The starting design was a nanobody modelled against an EthD family reductase from Bacillaceae.

Target: MNMATITFCYKTDVPFNEEYYRDKHLAWCNEVLKPLGMQRYEVKKFYQALDGSKPPYQVTTTLYFESSEALQAVLASEASQEGLKDVVNFYEGFPDMFVGEVVYQ

Starting design: QVQLQESGGGLVQAGGSLRLSCVASGRNFSDDATVWFRQAPGKERKFVAAIVDDVSKTAESVKGRFTISRDNAKNTVHLQMNSLKPEDTAVYYCHSVNFQVLASYWGKGTQVTVSS

In silico complex, binder last:
Amino acid sequence: MNMATITFCYKTDVPFNEEYYRDKHLAWCNEVLKPLGMQRYEVKKFYQALDGSKPPYQVTTTLYFESSEALQAVLASEASQEGLKDVVNFYEGFPDMFVGEVVYQ
Amino acid sequence: QVQLQESGGGLVQAGGSLRLSCVASGRNFSDDATVWFRQAPGKERKFVAAIVDDVSKTAESVKGRFTISRDNAKNTVHLQMNSLKPEDTAVYYCHSVNFQVLASYWGKGTQVTVSS
């Protein structure tokens, strides 16, 4: 079975409080989501597109779950609602979000 | 069939007010994250405000002038727009996301035009 993922994408040129995100939001994610079945997460920062334009997203974060069922259970939980509420504390927008799976490694 | 319908747009003079509504049908949206976006001609769609449960956020450009609220009894989210400026002219879109069923919906938009 492939690992299931959700990716949160934060647009470029939108205020993003990286200190809060790193020290509060991600700390919360580790503490609350790992016991609920999140295996790991990965945060990427993007500085430029190779064509010289700004990348459409400045930050993306992907959460990895053992299965689609594990991901769906977390998304249905109150933890996911608390996570979405916390967005107001670091981002002056609403993330684009994509549910997916790892098909090749 | 799940649908979102925006209403309350129109023509208003600068300094005026409008109240937009996003009414959901086909299911209960009380657990959804609901977001207002706007799109001016030739520009990208931009965030205006969001509400998740009882927590809300507005874009800096409209802070203090726009307020988002939810009326779960009517399955409706409102955007109260005060002190309107010509730069607020755009089509306003309602977007709703529910993680429990992994679904999202867009309304068709309502035009807001602010004249000087």
């Amino acid at each position: 079975m492939n690992m299931a993922t959700i990716t949160f994408c934060y647009k470029t040129d939108v205020p993003f409080n990286e200190e809060y995100y790193r020290d509060k939001h991600l700390a919360w994610c580790n503490e609350v989501l790992k016991p609920l079945g999140m295996q790991r997460y990965e945060v990427k920062k993007f500085y430029q597109a190779l064509d010289g334009s700004k990348p459409p997203y400045q930050v993306t974060t992907t959460l990895y779950f053992e299965s689609s069922e594990a991901l769906q259970a977390v998304l249905a939980s109150e933890a996911s609602q608390e996570g979405l509420k916390d967005v107001v504390n670091f981002y002056e927008g609403f993330p684009d979000m994509f549910v997916g799976e790892v098909v090749y490694q | 069939q799940v649908q979102l319908q925006e209403s309350g747009g129109g023509l208003v003079q600068a300094g005026g007010s409008l109240r937009l509504s996003c009414v959901a049908s086909g299911r209960n949206f009380s657990d959804d994250a609901t977001v207002w976006f706007r799109q001016a001609p030739g520009k990208e769609r931009k965030f205006v405000a969001a509400i998740v449960d009882d927590v809300s956020k507005t874009a800096e450009s409209v802070k203090g002038r726009f307020t988002i609220s939810r009326d779960n009894a009517k399955n409706t989210v409102h955007l109260q727009m005060n002190s309107l400026k010509p730069e607020d002219t755009a089509v306003y879109y309602c977007h709703s996301v529910n993680f429990q069923v992994l679904a999202s919906y867009w309304g068709k938009g309502t035009q807001v035009t602010v004249s000087s």

Residues are numbered sequentially along each chain, not by an antibody scheme. The binder's CDR3 lay against a largely hydrophobic patch around target Leu75, Leu84 and Met97. CDR2 met target Lys85 and Val88, while binder Ala33, Val35 and Phe47 gathered around target Phe94. All structures and binding effects here were computed, not measured, and may be mistaken.

The first candidate was p.Asp31Arg in CDR1, where the aspartate had only a backbone hydrogen bond to target Gln81. The predicted gain was large, and this became the working design. Arginine kept that bond, lay along Gln81 and formed a salt bridge with target Glu78, while binder Asp53 gained a hydrogen bond to Gln81. A long, positive side chain probably suited this acidic spot better than a short, negative one.

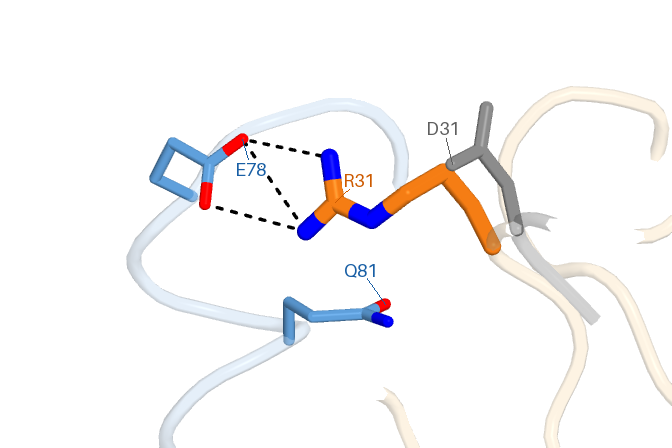
The p.Asp31Arg site with target Glu78 and Gln81, showing the old side chain in gray, the new in orange and target residues in blue. Each close-up shows one of several predicted models, with close polar atoms joined by dashes; the text goes by what most predictions agree on, which may be fewer bonds.

Next came p.Phe99Leu + p.Gln100Ala in CDR3. Phe99 had touched target Ile6, Phe8, Leu75, Ser80, Leu84 and Met97, and Gln100 had rested on target Ala76. Predicted affinity rose, and both mutations were kept. Leucine retained target Leu75, Leu84 and Met97, and alanine still met Ala76. Smaller side chains may have seated the loop more comfortably, but neither mutation could be credited alone.

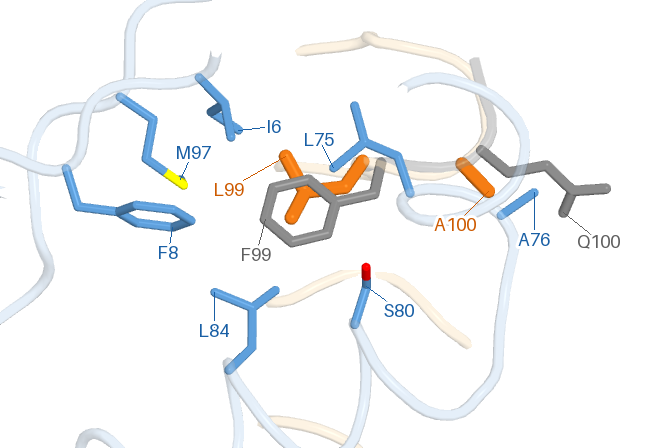
The p.Phe99Leu + p.Gln100Ala sites, with target residues including Leu75, Ala76, Leu84 and Met97.

The mutation p.Leu102Ile changed a CDR3 residue lying against target Leu75 and Val99. The candidate ranked about level and was not kept. Isoleucine reached the same partners, as might be expected of a similar hydrophobe, though binder Leu99 lost touch with Leu75.

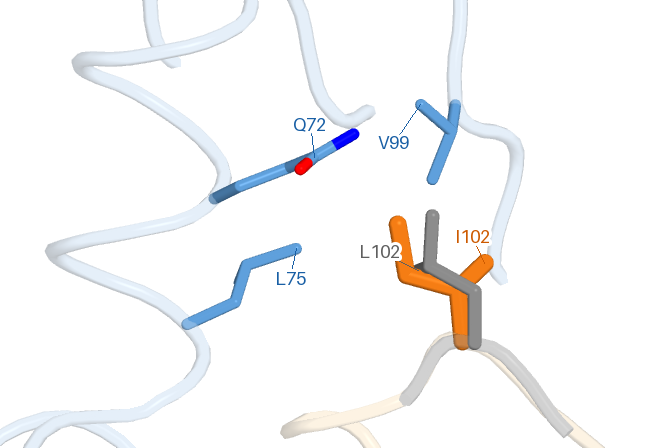
The p.Leu102Ile site with target Gln72, Leu75 and Val99.

With p.Leu99Tyr, an aromatic ring replaced the leucine that contacted target Leu75, Leu84 and Met97. The result was a predicted loss. Tyrosine reached target Phe8 but gave up Leu75, and binder Asp53 lost its salt bridge to target Lys85. The bulky, polar-tipped ring may have shifted the binder's seating.

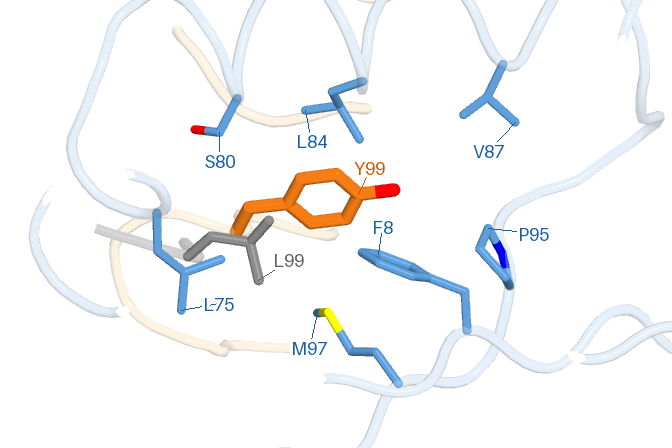
The p.Leu99Tyr site, with target residues including Phe8, Leu75, Leu84 and Met97.

The pair p.Thr58Tyr + p.Leu102Ile altered a CDR2 threonine that grazed target Glu92 and the leucine beside target Leu75 and Val99. It ranked lower than the working design. Ile102 kept those partners, Tyr58 found no stable one, and binder Val97 came away from target Phe94. Since Ile102 alone had been neutral, the tyrosine was the likelier cause.

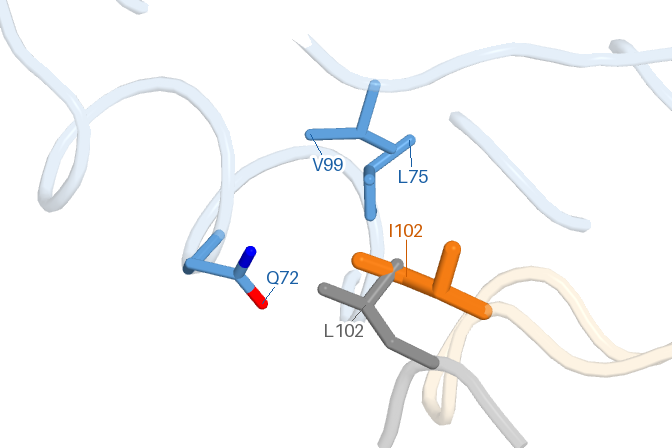
The p.Leu102Ile site with target Gln72, Leu75 and Val99.

In p.Arg31Tyr, the mutated residue was the arginine engaging target Glu78 and Gln81. Predicted affinity fell. Tyrosine only brushed Gln81, the salt bridge was gone, and binder Asp53 also let go of Gln81. This suggested that the position needed charge and reach more than bulk.

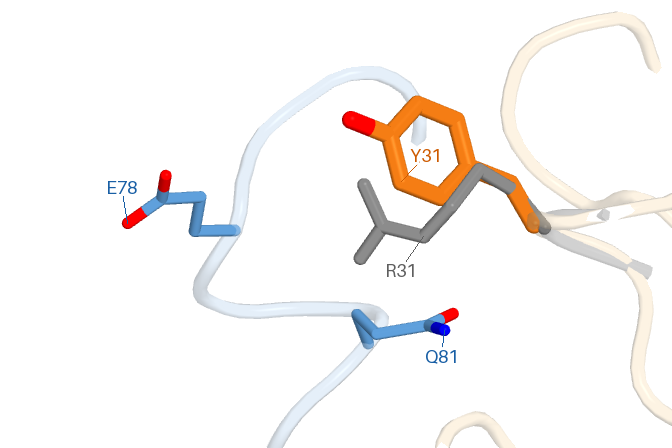
The p.Arg31Tyr site with target Glu78 and Gln81.

The CDR2 mutation p.Asp53Asn changed a residue that hydrogen-bonded to target Gln81 and formed a salt bridge with target Lys85. This gave a predicted loss. Asparagine, similar in shape but neutral, kept the hydrogen bond and still touched Lys85, so the missing charge pair was the probable reason.

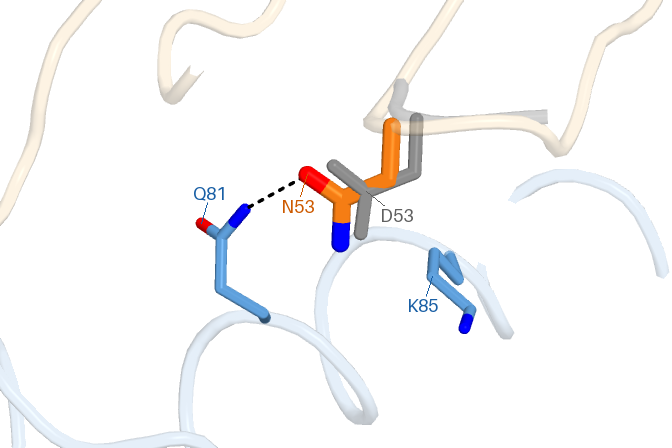
The p.Asp53Asn site with target Gln81 and Lys85.

Another candidate, p.Asp53Glu + p.Leu99Phe, lengthened that same acid and restored the original ring where leucine met target Leu75, Leu84 and Met97. It ranked lower. Glutamate preserved the aspartate's interactions, and phenylalanine added target Phe8 to the leucine's partners. The contacts did not explain the result, and either mutation could have been responsible.

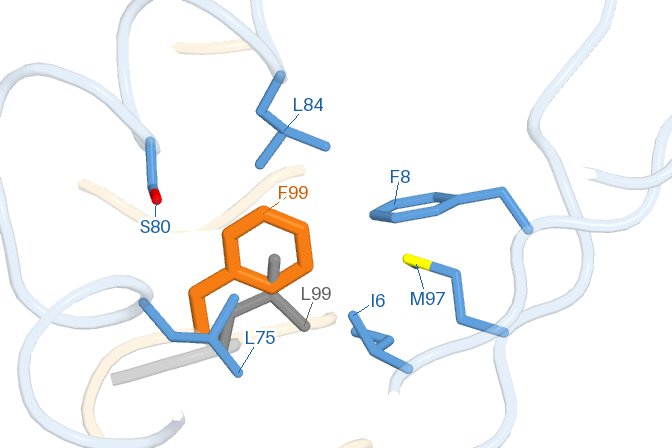
The p.Leu99Phe site, with target residues including Phe8, Leu75, Leu84 and Met97.

The leucine against target Leu75, Leu84 and Met97 was also the site of p.Leu99Pro. A predicted loss followed. Proline held only Met97, while binder Val97 and Ala100 lost target Phe94 and Ala76, respectively. Its short ring and constrained backbone probably underfilled the patch and disturbed the loop.

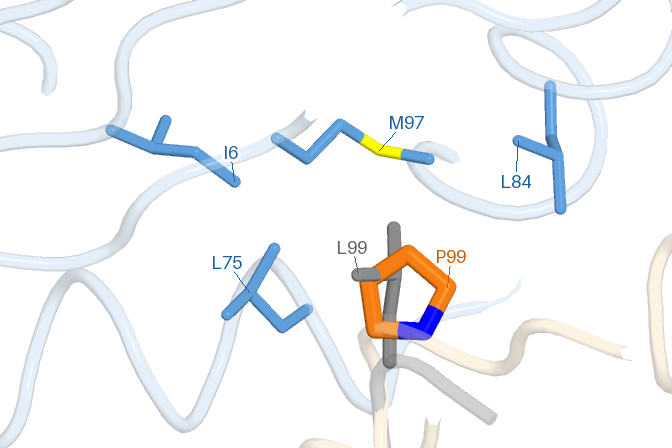
The p.Leu99Pro site with target Ile6, Leu75, Leu84 and Met97.

In p.Ser56Thr + p.Leu99Val, that leucine was changed together with a CDR2 serine that skimmed target Val88. Predicted affinity dropped. Thr56 had no lasting contact, and the new valine reached only target Met97, with the same neighbouring CDR3 contacts lost as for proline. Valine was plausibly too short, although it was not tested alone.

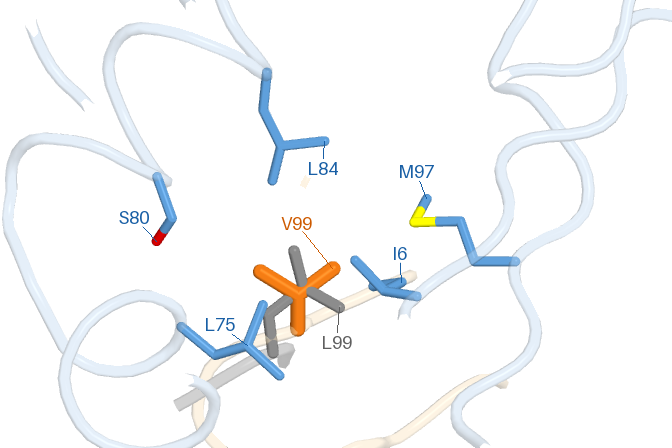
The p.Leu99Val site, with target residues including Leu75, Leu84 and Met97.

Then came p.Lys57Gln + p.Leu102Ile. In CDR2, Lys57 had touched target Val88 and Glu92 and hydrogen-bonded to the Val88 backbone, while Leu102 lay on target Leu75 and Val99. The candidate ranked higher and became the working design. Glutamine stayed against Val88 but bonded to the backbone of target Tyr91, and Ile102 kept the leucine's partners. Because Ile102 alone had been neutral, the predicted gain probably came from Gln57, whose amide could bond to the loop without confining a charge there.

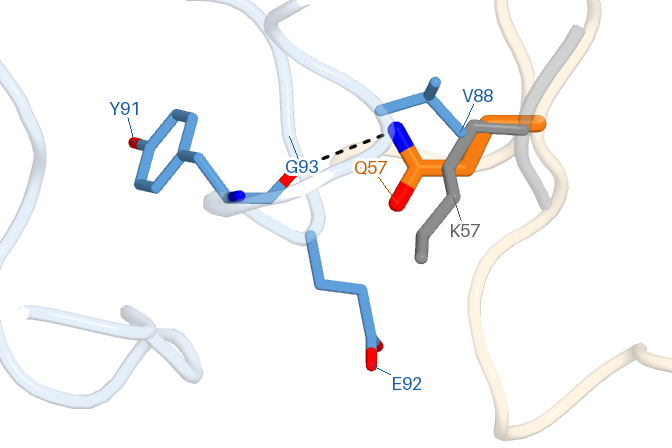
The p.Lys57Gln site with target Val88, Tyr91, Glu92 and Gly93.

The combination p.Ala33Val + p.Asp53Asn altered the CDR1 alanine against target Phe94 and the aspartate engaging target Gln81 and Lys85. Predicted affinity fell sharply. The Lys85 salt bridge disappeared, and although Val33 still touched Phe94, binder Val97 no longer did. Asn53 had already been unfavorable alone, and crowding by valine may have added to the cost.

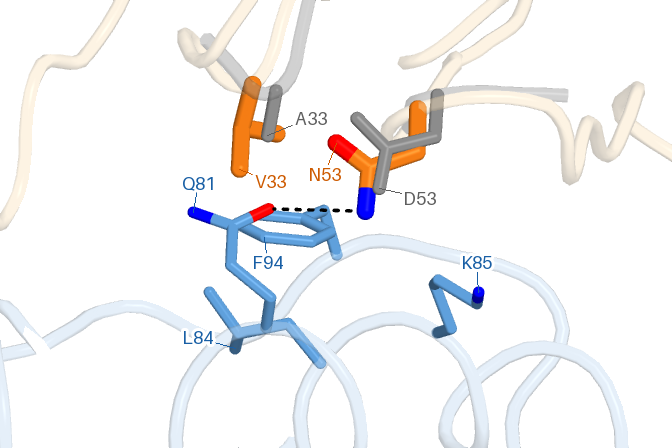
The p.Ala33Val + p.Asp53Asn sites with target Gln81, Leu84, Lys85 and Phe94.

With p.Ala33Lys + p.Val97Met, both mutations replaced residues touching target Phe94. The candidate ranked lower. Lys33 stayed on Phe94, but the new methionine met the target's own Met97 instead. Binder Val35 lost Phe94, and binder Gln57 moved its bond from target Tyr91 to Gly93. The longer side chains seemed to rearrange this cluster, though their effects could not be separated.

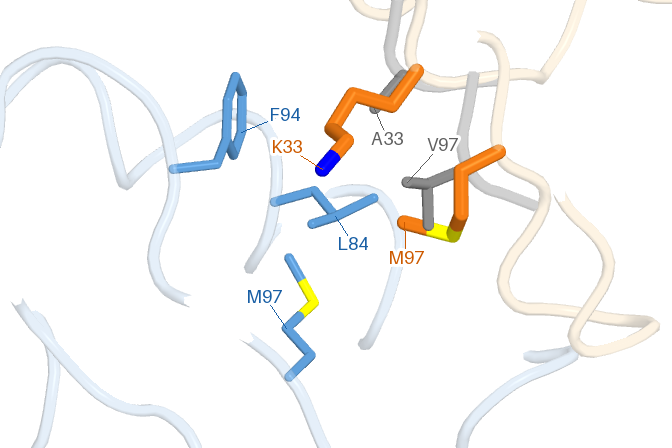
The p.Ala33Lys + p.Val97Met sites with target Leu84, Phe94 and Met97.

In CDR3, p.Ala100Met + p.Ile102Thr changed the alanine on target Ala76 and the isoleucine on target Leu75 and Val99. Predicted affinity was essentially unchanged, and the pair was set aside. Met100 still met Ala76, while Thr102 kept only Val99. These positions appeared tolerant, unless opposing effects had cancelled.

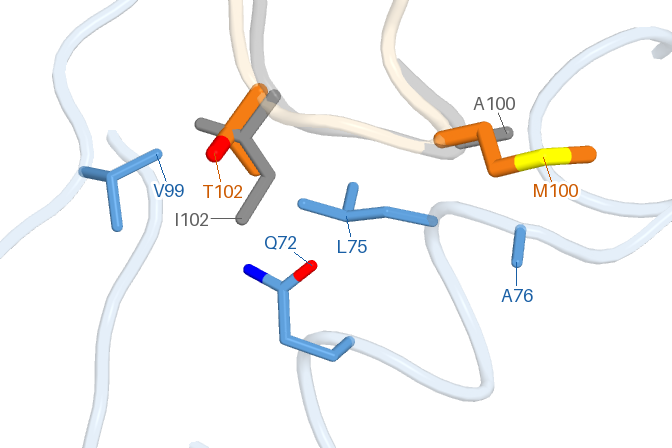
The p.Ala100Met + p.Ile102Thr sites with target Gln72, Leu75, Ala76 and Val99.

The single mutation p.Ala33Gln replaced the small side chain beside target Phe94. It produced a predicted loss. Glutamine kept Phe94, reached target Leu84 and hydrogen-bonded to target Gln81, but binder Val97 lost Phe94, and framework Phe47 and Glu60 lost contacts with target Glu92. As with valine and lysine, extra bulk here seemed to displace neighbours.

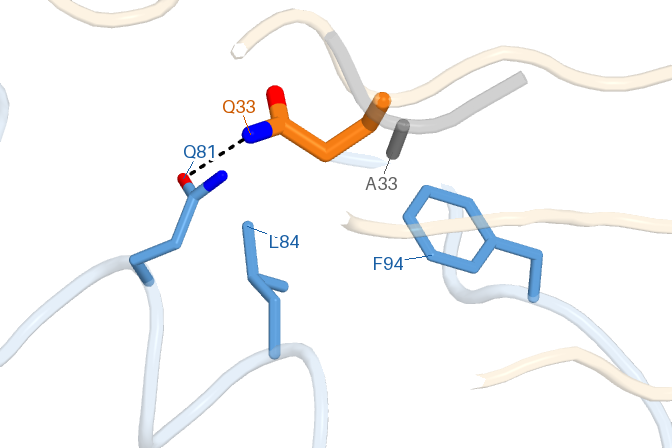
The p.Ala33Gln site with target Gln81, Leu84 and Phe94.

In p.Asp54Gln + p.Leu99Ala, the original residues were a CDR2 aspartate paired with target Lys85 and the leucine on target Leu75, Leu84 and Met97. Predicted affinity declined. Gln54 had no stable partner, Ala99 only grazed Leu75, and binder Asp53 lost target Gln81. Either the missing salt bridge or the emptied hydrophobic patch could have accounted for it.

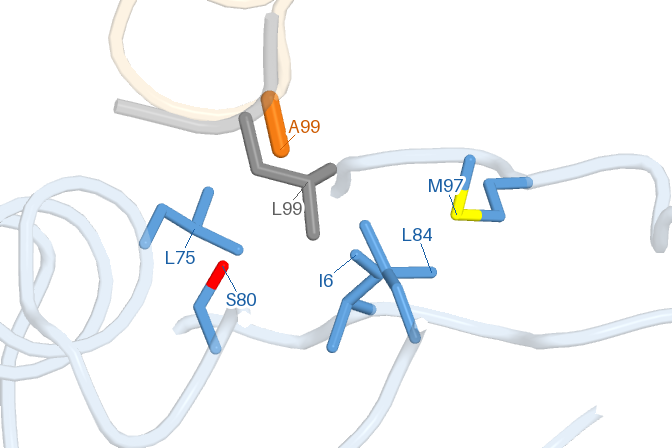
The p.Leu99Ala site, with target residues including Leu75, Leu84 and Met97.

The mutation p.Ser56Thr was tried alone, at the serine that skimmed target Val88. The ranking hardly moved, and serine was retained. Threonine made equally marginal contact, which pointed toward valine as the cause of the predicted loss when the two had been combined in an earlier background.

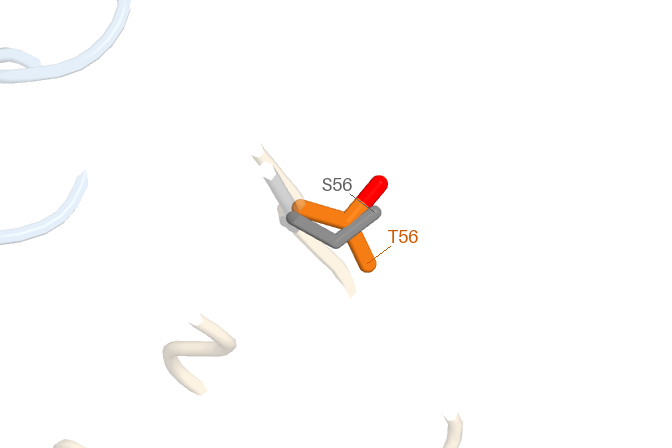
The p.Ser56Thr site, with no target residue near enough to be drawn.

The pair p.Gln57Asn + p.Ser104Ala shortened the glutamine engaging target Val88 and Tyr91 and changed a CDR3 serine with no lasting target contact. There was no clear change in predicted affinity, so neither was kept. Asparagine preserved both interactions and added a bond to the backbone of target Gly93, while Ala104 made no steady contact. Either amide apparently suited this loop.

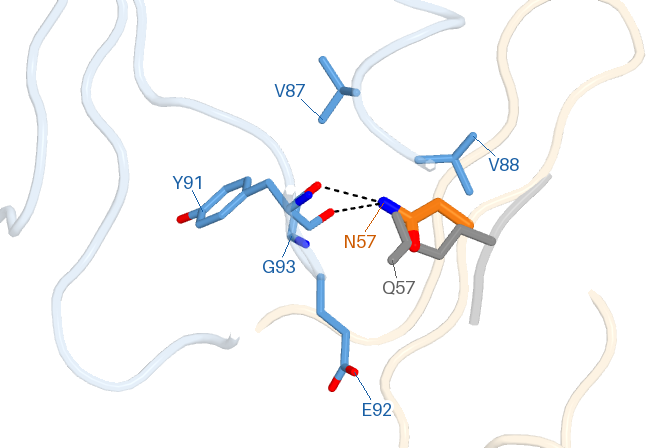
The p.Gln57Asn site, with target residues including Val88, Tyr91 and Gly93.

The best design overall carried p.Asp31Arg + p.Lys57Gln + p.Phe99Leu + p.Gln100Ala + p.Leu102Ile. It ranked far higher than the start, and its interface was predicted with confidence.

Final design: QVQLQESGGGLVQAGGSLRLSCVASGRNFSRDATVWFRQAPGKERKFVAAIVDDVSQTAESVKGRFTISRDNAKNTVHLQMNSLKPEDTAVYYCHSVNLAVIASYWGKGTQVTVSS

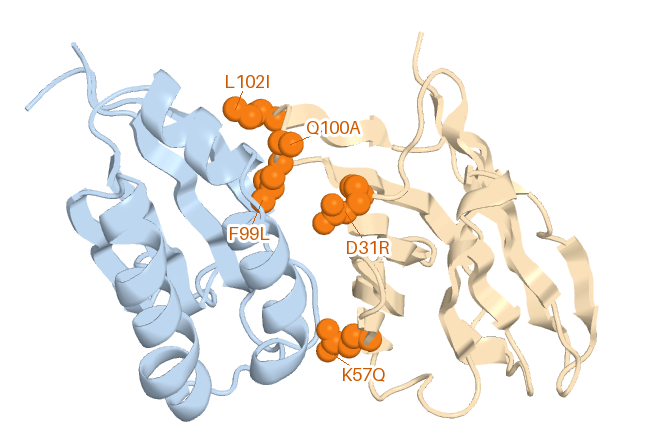
The final complex, with the target in pale blue, the binder in pale orange and side chains that differ from the start as orange spheres.

Against this target, the predictions favored complementary charges along the helical face: arginine at binder position 31 for target Glu78 and Gln81, and aspartate at 53, and probably at 54, for target Lys85. They favored a neutral amide at binder 57, able to bond to the backbone around target Tyr91. At binder 99, leucine best suited the patch of target Leu75, Leu84 and Met97, with both aromatic and shorter replacements ranking lower, though several came with a second mutation. Target Phe94 was best served by a small Ala33 among binder Val35, Phe47 and Val97. Binder positions 56, 100, 102 and 104 appeared more forgiving. The predictions argued against removing the salt bridges, enlarging position 33, placing tyrosine at 58 or proline at 99, and assuming that added contacts meant a better fit.